Target, a DUF218 domain-containing protein: MQDTVSHAEAAVVLSGLPTSRAFAARDLYRRGIVDAIWVIPEPVAKIEGEMVGDEIFAELIRLRLVDPSAEQWARRLLVAMGVPSDKIVVLPAPAHGTINEARQVRQVFHGRLPERLVLITSKSASRRARYIFRRVFQRDDVEILSYPTPYDPFEAGRWWTAPRNALTVVTEYEKLLINVLTLAMGS

Starting nanobody binder, numbered sequentially along the chain: QVQLVETGGGLVQAGGSLRLSCAASGSTFSKYDMGWFRQAPGKEREFVATILSNGVVTYYADSVKGRFTISRDNGKNMVYLQMHSLKPEDTAIYYCAASRGLSPLAVDSYKYWGQGTQVTVSS

Computed backbone of the complex, before any changes:
């Protein structure tokens, strides 16, 4: 799911697919669509395997953009791609799950909420992330927009023809149901 | 709308300690991210530390991490920078600043500034 985005004060890079999401954040920054990039750190670098091609991954290591033990992968990549380091803010700790990510972001923005906030997600998680953030921020005057990274290999229009994509969609619906119940019970 | 006044600067020997204070007046202090920046002679003003409005989340420049601690007291409208293990390279005018922007590490995000206090570290 993708909202039309004209301008937002900040983008939030949600955890998961850190490389593909960093490229999307860089694109929005270079186009002047966002003024700042906030990054939820990864608990462990998840740039191996299918989410980043092997030759791309090897080159990023050679360029010293990757430290598998570092929580700053997305930040280092953004800096290497020309985003000023003072426009990138890494949240202090990873959050476990999208609800906790939204709560952490809301707590951090307390007292200075933007008019518009863009979520950078995977294509498969875009609908759930937007729903969760809109629910967590429902008492705030903040427009929550979604920008699924175009560098995500997920094929939304044909997900039923690939077992991996089909599992991803089913898993996202299961997570959505759990998240709806969780928010209804305690937030 | 927010006025900031720094105190606590001075001359100190290398390896010594100093505590800077920043008193804020005017608009609601608790809504601002508060930062310390410094400017050495002939250099650009640079980020030192920031503490977000929630009073919990802090950021430090790599050059001061582990030696400096930023804190705030929203009840007294005060921000502090505790400096330990001071080096001659820390010699600069230190500025307290306030921002409601979303780039708390960027100088250009800070709208309100104090007059600065001189810190001089002799070797």

Every structure here is predicted, and every verdict on binding is computed from those structures rather than measured.

## Trial 1

Problem: Does changing the binder's Arg100 to Lys and Ser103 to Gly reduce its predicted affinity for the target?

Solution: Yes, it reduces it, so the starting sequence remains the working design. Arg100 hydrogen-bonds to the backbone of target Gly111, whereas the shorter Lys only grazes target Arg112. Gly103 gives up most of serine's light contacts, and binder Gly101 loses its backbone hydrogen bond to target Arg112. These losses seem to outweigh new packing by binder Leu105 and Ala106.

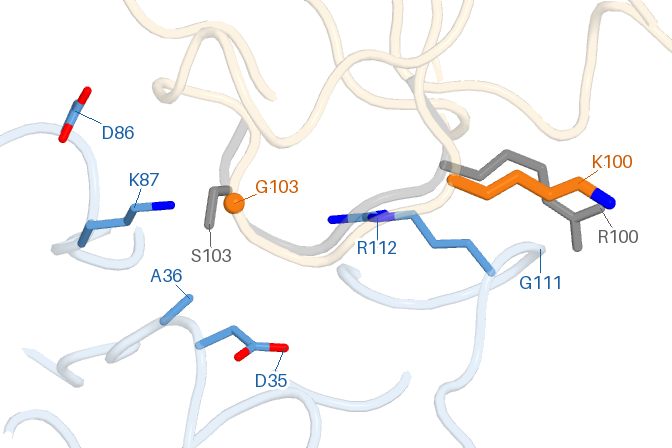
Ser103 to Gly and Arg100 to Lys, with old side chains gray, new ones orange, and target residues, including Ala36, Gly111 and Arg112, blue. Each close-up shows one of several predicted models, with close polar atoms joined by dashes; only those that persist from model to model count as bonds in the text.

## Trial 2

Problem: Would Asn54 to Asp, Ser103 to Lys and Pro104 to Tyr help or hurt the binder's modelled interaction?

Solution: Hurt, and badly. In the working design, Pro104 rests against target Trp38 and Val89, while Asn54 and Ser103 make only glancing contacts. The variant cannot be placed reliably. Two larger neighbors may crowd CDR3, though the new charges could also matter.

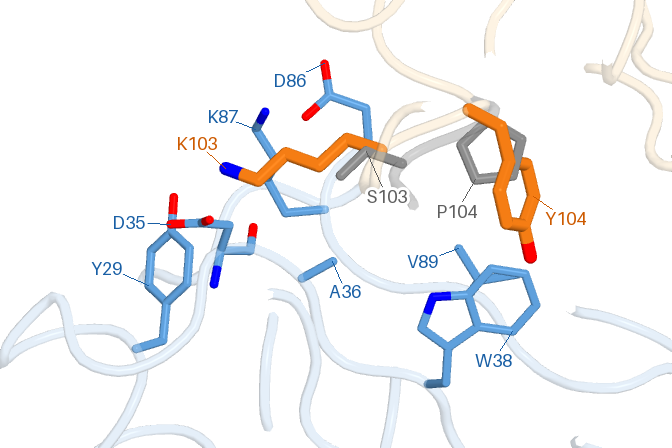
Pro104 to Tyr and Ser103 to Lys, overlaid on the earlier pose near target Trp38, Lys87 and Val89.

## Trial 3

Problem: Is predicted binding compromised by changing binder Ser53 to Leu, Val57 to Leu and Leu105 to Tyr?

Solution: Yes, severely. Beforehand, Ser53 hydrogen-bonds to the backbone of target His110, Val57 meets target Pro92, and Leu105 lies against target Asp86. Afterward, no trustworthy arrangement emerges. Every substitution adds bulk and one removes a bonding hydroxyl, so the blame cannot be assigned.

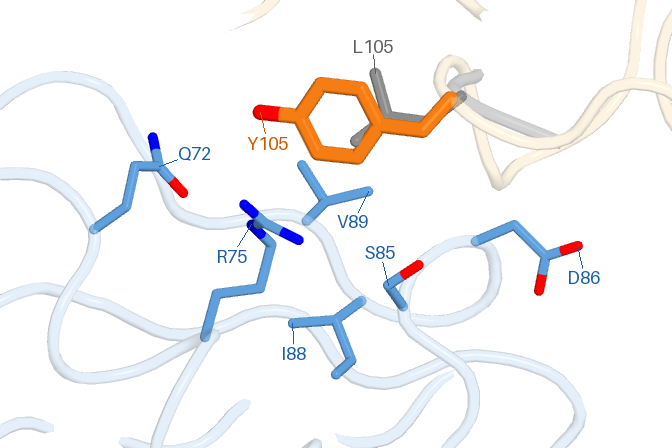
Leu105 to Tyr beside target Ser85, Asp86 and Val89.

## Trial 4

Problem: Do Ser53 to Tyr, Leu102 to Met and Ala106 to Trp lower the binder's expected affinity?

Solution: Yes, sharply. Leu102 nestles among target Glu9, Ala10, Phe109, Arg112 and Pro114, and Ala106 touches target Asp86. The variant has no dependable pose to compare. Large rings may fit poorly where the small Ser53 and Ala106 sit, and methionine's own effect is unknown.

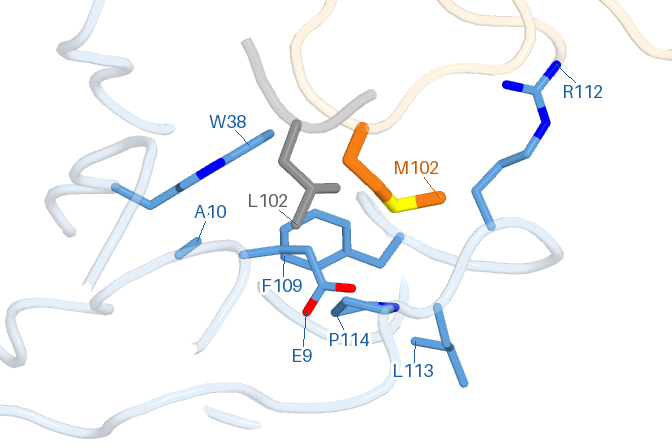
Leu102 to Met among target Glu9, Phe109, Arg112 and Pro114.

## Trial 5

Problem: Would binder Lys31 to Asn, Ser53 to Asp and Leu102 to Val help or hurt the computed interaction?

Solution: Hurt. Val102 keeps leucine's backbone hydrogen bond to target Trp38 and picks up target Ala36, but loses the packing with target Ala10, Phe109 and Arg112, suggesting an underfilled pocket. Position 53 shifts its hydrogen bond from the target backbone at His110 to Gly111, and position 31 stays peripheral.

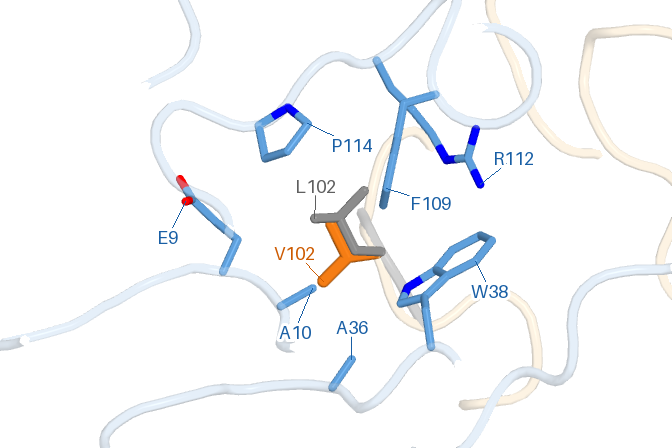
Leu102 to Val near target Ala10, Ala36, Phe109 and Arg112.

## Trial 6

Problem: Do the binder substitutions Val56 to Ala, Leu102 to Phe and Pro104 to Ile compromise predicted binding?

Solution: They don't; they strengthen it, and all three enter the working design. Phe102 keeps leucine's partners, Ile104 takes over proline's place against target Trp38 and Val89, and binder Ser103 gains a hydrogen bond to the backbone of target Asp35. Position 56 has no consistent contact either way. The larger hydrophobic side chains plausibly fill the same sites more fully, though no substitution is tested alone.

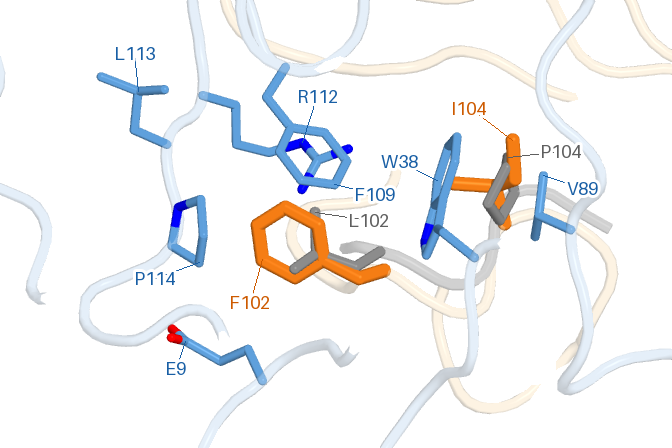
Leu102 to Phe and Pro104 to Ile with target Trp38, Val89, Phe109 and Pro114.

## Trial 7

Problem: Does the binder's modelled affinity fall with Tyr59 to Phe and Leu105 to Trp?

Solution: Yes, steeply, and neither is kept. Tyr59 leans on target Val89 and hydrogen-bonds to the backbone of target Val90. Phe lacks the hydroxyl for that bond, and Trp may be too bulky beside target Asp86. Both explanations are tentative, since the variant's placement is uncertain.

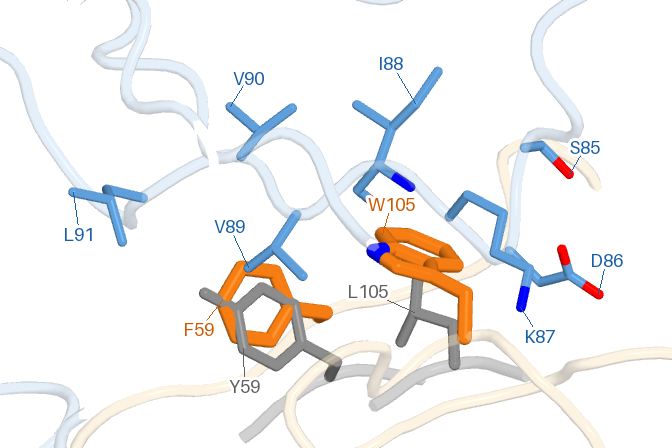
Leu105 to Trp and Tyr59 to Phe along target Asp86, Val89 and Val90.

## Trial 8

Problem: Would Phe102 to Leu and Leu105 to Asn help or hurt the binder's predicted hold on the target?

Solution: Hurt, by a wide margin. Phe102's pocket contacts and Leu105's contact with target Asp86 give way to an unreliable pose. Leu102 occupies that pocket in the starting design, so suspicion falls more on the polar Asn105, although the reversal may contribute.

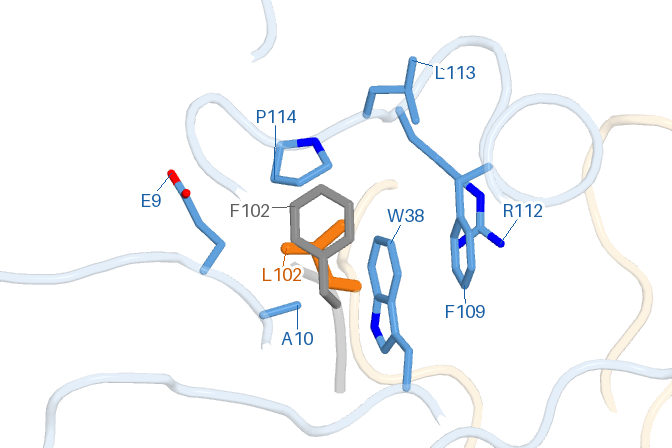
Phe102 to Leu amid target Ala10, Trp38, Phe109 and Pro114.

## Trial 9

Problem: Is computed binding compromised by binder Ser53 to Arg and Gly101 to Asn?

Solution: Yes, heavily. Arg53 trades serine's hydrogen bond to target His110 for contact with target Gly111 and Arg112, bringing two positive charges close together. Repulsion and the lost bond are likely costs. Position 101 only brushes target Arg112, before and after.

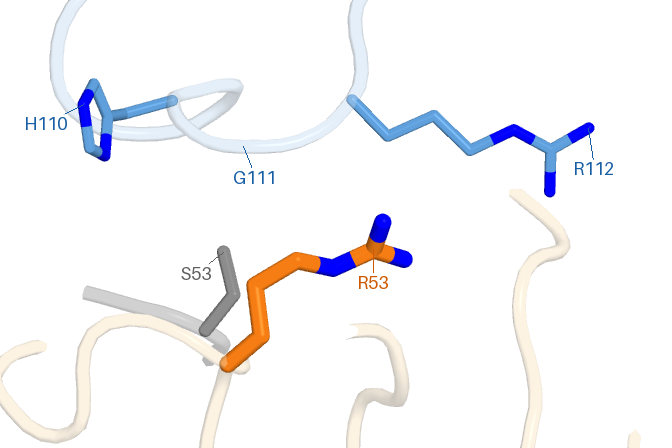
Ser53 to Arg facing target His110, Gly111 and Arg112.

## Trial 10

Problem: Do Lys31 to Thr and Val57 to Ala reduce the binder's predicted affinity?

Solution: No, they raise it, and both are carried forward. Lys31 lies against target Gly111, while Thr only skims it and target Arg112. Ala57 still reaches target Pro92, and binder Ala56 now settles against target Gln107. Removing a positive charge near the target's arginine may help, as may a closer fit of the trimmed CDR2.

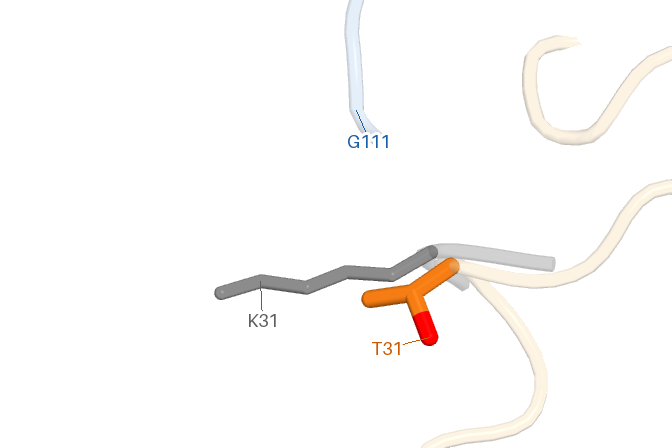
Lys31 to Thr next to target Gly111.

## Trial 11

Problem: Would binder Leu52 to Arg and Ala106 to Arg help or hurt the modelled interaction?

Solution: Hurt, greatly, so the working design stands. Leu52 makes a hydrophobic contact with target Val108, and Ala106 sits against target Asp86. The variant finds no convincing pose. Although arginine could in principle pair with aspartate, long charged side chains probably fit poorly at one or both sites.

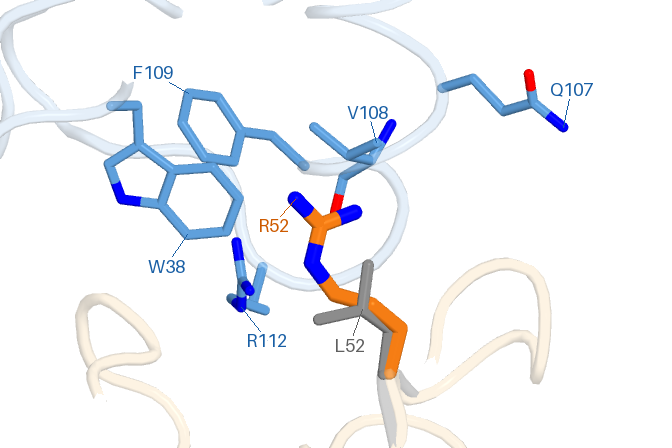
Leu52 to Arg, superimposed on the earlier pose near target Trp38, Val108 and Arg112.

## Trial 12

Problem: Does changing binder Asp33 to Phe and Ser103 to Ala compromise expected binding?

Solution: It doesn't; it strengthens it, and both substitutions join the working design. Asp33's salt bridge with target Arg112 is replaced by packing from Phe33, and an aromatic ring can suit arginine's flat, charged end. Ala103 loses the hydrogen bond to target Asp35 but stays against target Lys87.

Elsewhere, binder Asn54 gains packing and a hydrogen bond with target His110, and the backbone of binder Arg100 bonds to target Arg112, while binder Ala56 loosens from target Gln107. Together, the new contacts apparently repay the lost ones.

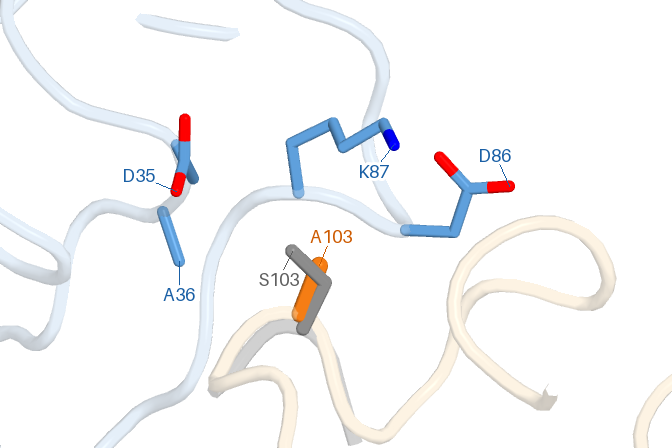
Ser103 to Ala near target Asp35, Ala36, Asp86 and Lys87.

## Trial 13

Problem: Do Phe33 to Leu and Leu105 to His lower the binder's computed affinity?

Solution: Yes, by a lot, and both are discarded. Leu33 still meets target Arg112 and His105 still meets target Asp86, though binder Ala57 loses its packing with target Pro92. These contacts alone do not explain so large a drop.

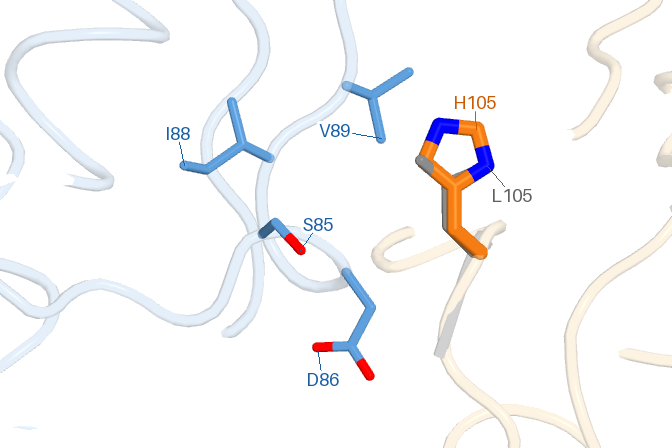
Leu105 to His beside target Ser85, Asp86, Ile88 and Val89.

## Trial 14

Problem: Would binder Thr31 to Phe, Leu52 to Gly and Ala56 to Thr help or hurt the predicted interaction?

Solution: Hurt, severely. Thr31 and Ala56 make only faint contacts in the working design, whereas Leu52 rests on target Val108. Glycine removes that side chain and adds flexibility, a plausible cause, but the variant's position is too uncertain to confirm it.

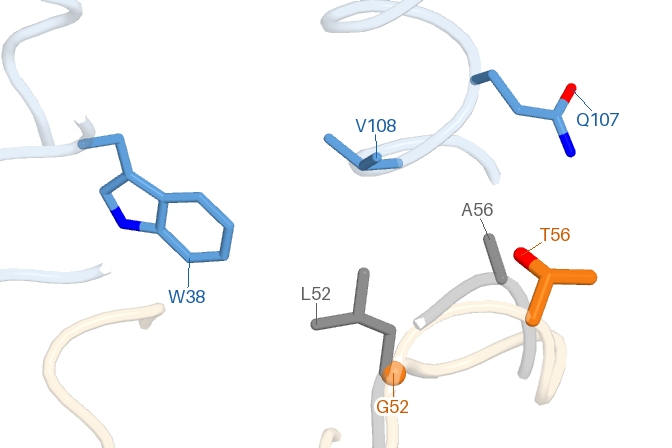
Ala56 to Thr and Leu52 to Gly, placed on the earlier pose by target Trp38, Gln107 and Val108.

## Trial 15

Problem: Do binder Leu52 to His, Asn54 to Thr and Tyr59 to Gln compromise modelled binding?

Solution: Yes, it is compromised. Thr54 still touches target His110 but loses asparagine's hydrogen bonds to the target backbone at Gln107 and His110. Gln59 keeps tyrosine's partners, His52 adds contact with target Trp38 and a hydrogen bond to target Val108, and binder Ala56 regains target Gln107. The lost bonds, or the loss of hydrophobic surface, may outweigh these gains.

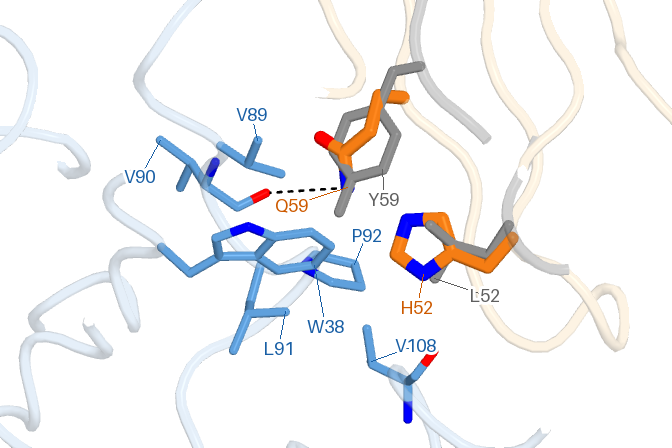
Tyr59 to Gln and Leu52 to His with target Trp38, Val89, Val90 and Val108.

## Trial 16

Problem: Do Thr31 to Gln and Phe33 to Arg reduce the binder's expected affinity?

Solution: Yes, drastically. Thr31 is at the fringe of the interface, but Phe33 lies directly against target Arg112. An arginine there would probably be repelled, although the variant yields no credible pose to show it.

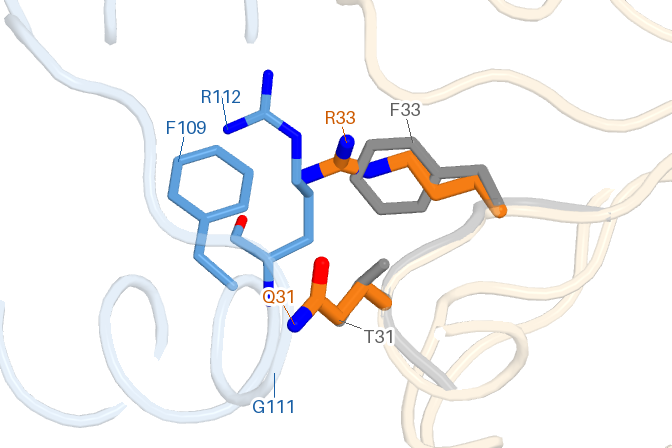
Phe33 to Arg and Thr31 to Gln, overlaid on the earlier pose near target Phe109, Gly111 and Arg112.

## What the predictions favor

The best design is the working design from trial 12, predicted to bind far better than the start and with a confidently modelled interface: QVQLVETGGGLVQAGGSLRLSCAASGSTFSTYFMGWFRQAPGKEREFVATILSNGAATYYADSVKGRFTISRDNGKNMVYLQMHSLKPEDTAIYYCAASRGFAILAVDSYKYWGQGTQVTVSS

It carries Lys31 to Thr, Asp33 to Phe, Val56 to Ala, Val57 to Ala, Leu102 to Phe, Ser103 to Ala and Pro104 to Ile.

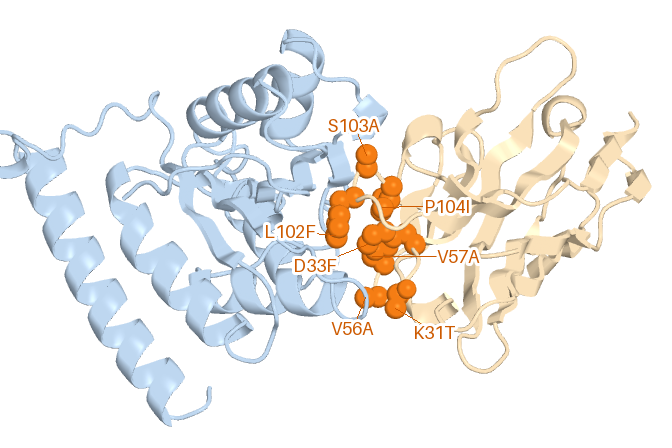
The final complex, with the target pale blue, the binder pale orange and side chains that differ from the start as orange spheres.

Because the substitutions come in groups, preferences at single positions are inferences. In CDR3, the predictions favor a large hydrophobic side chain at binder position 102, where Phe sits among target Glu9, Ala10, Trp38, Phe109, Arg112 and Pro114, with Ile104 covering target Trp38 and Val89. Along target Asp86 and Lys87, they favor the binder's small Ala103 and Ala106 and its aliphatic Leu105. Binder Asp108, never varied, supplies a salt bridge to target Lys87.

In the other loops, they favor an aromatic Phe33 against target Arg112, a hydrophobic Leu52 against target Val108, and small residues at binder positions 31, 56 and 57. Binder Ser53, Asn54 and Tyr59 provide the polar groups that bond to the target's backbone.

The predictions argue against adding positive charge near target Arg112 from binder position 33 or 53, enlarging Ser53 or Ala106, shrinking Phe102, or replacing Leu105.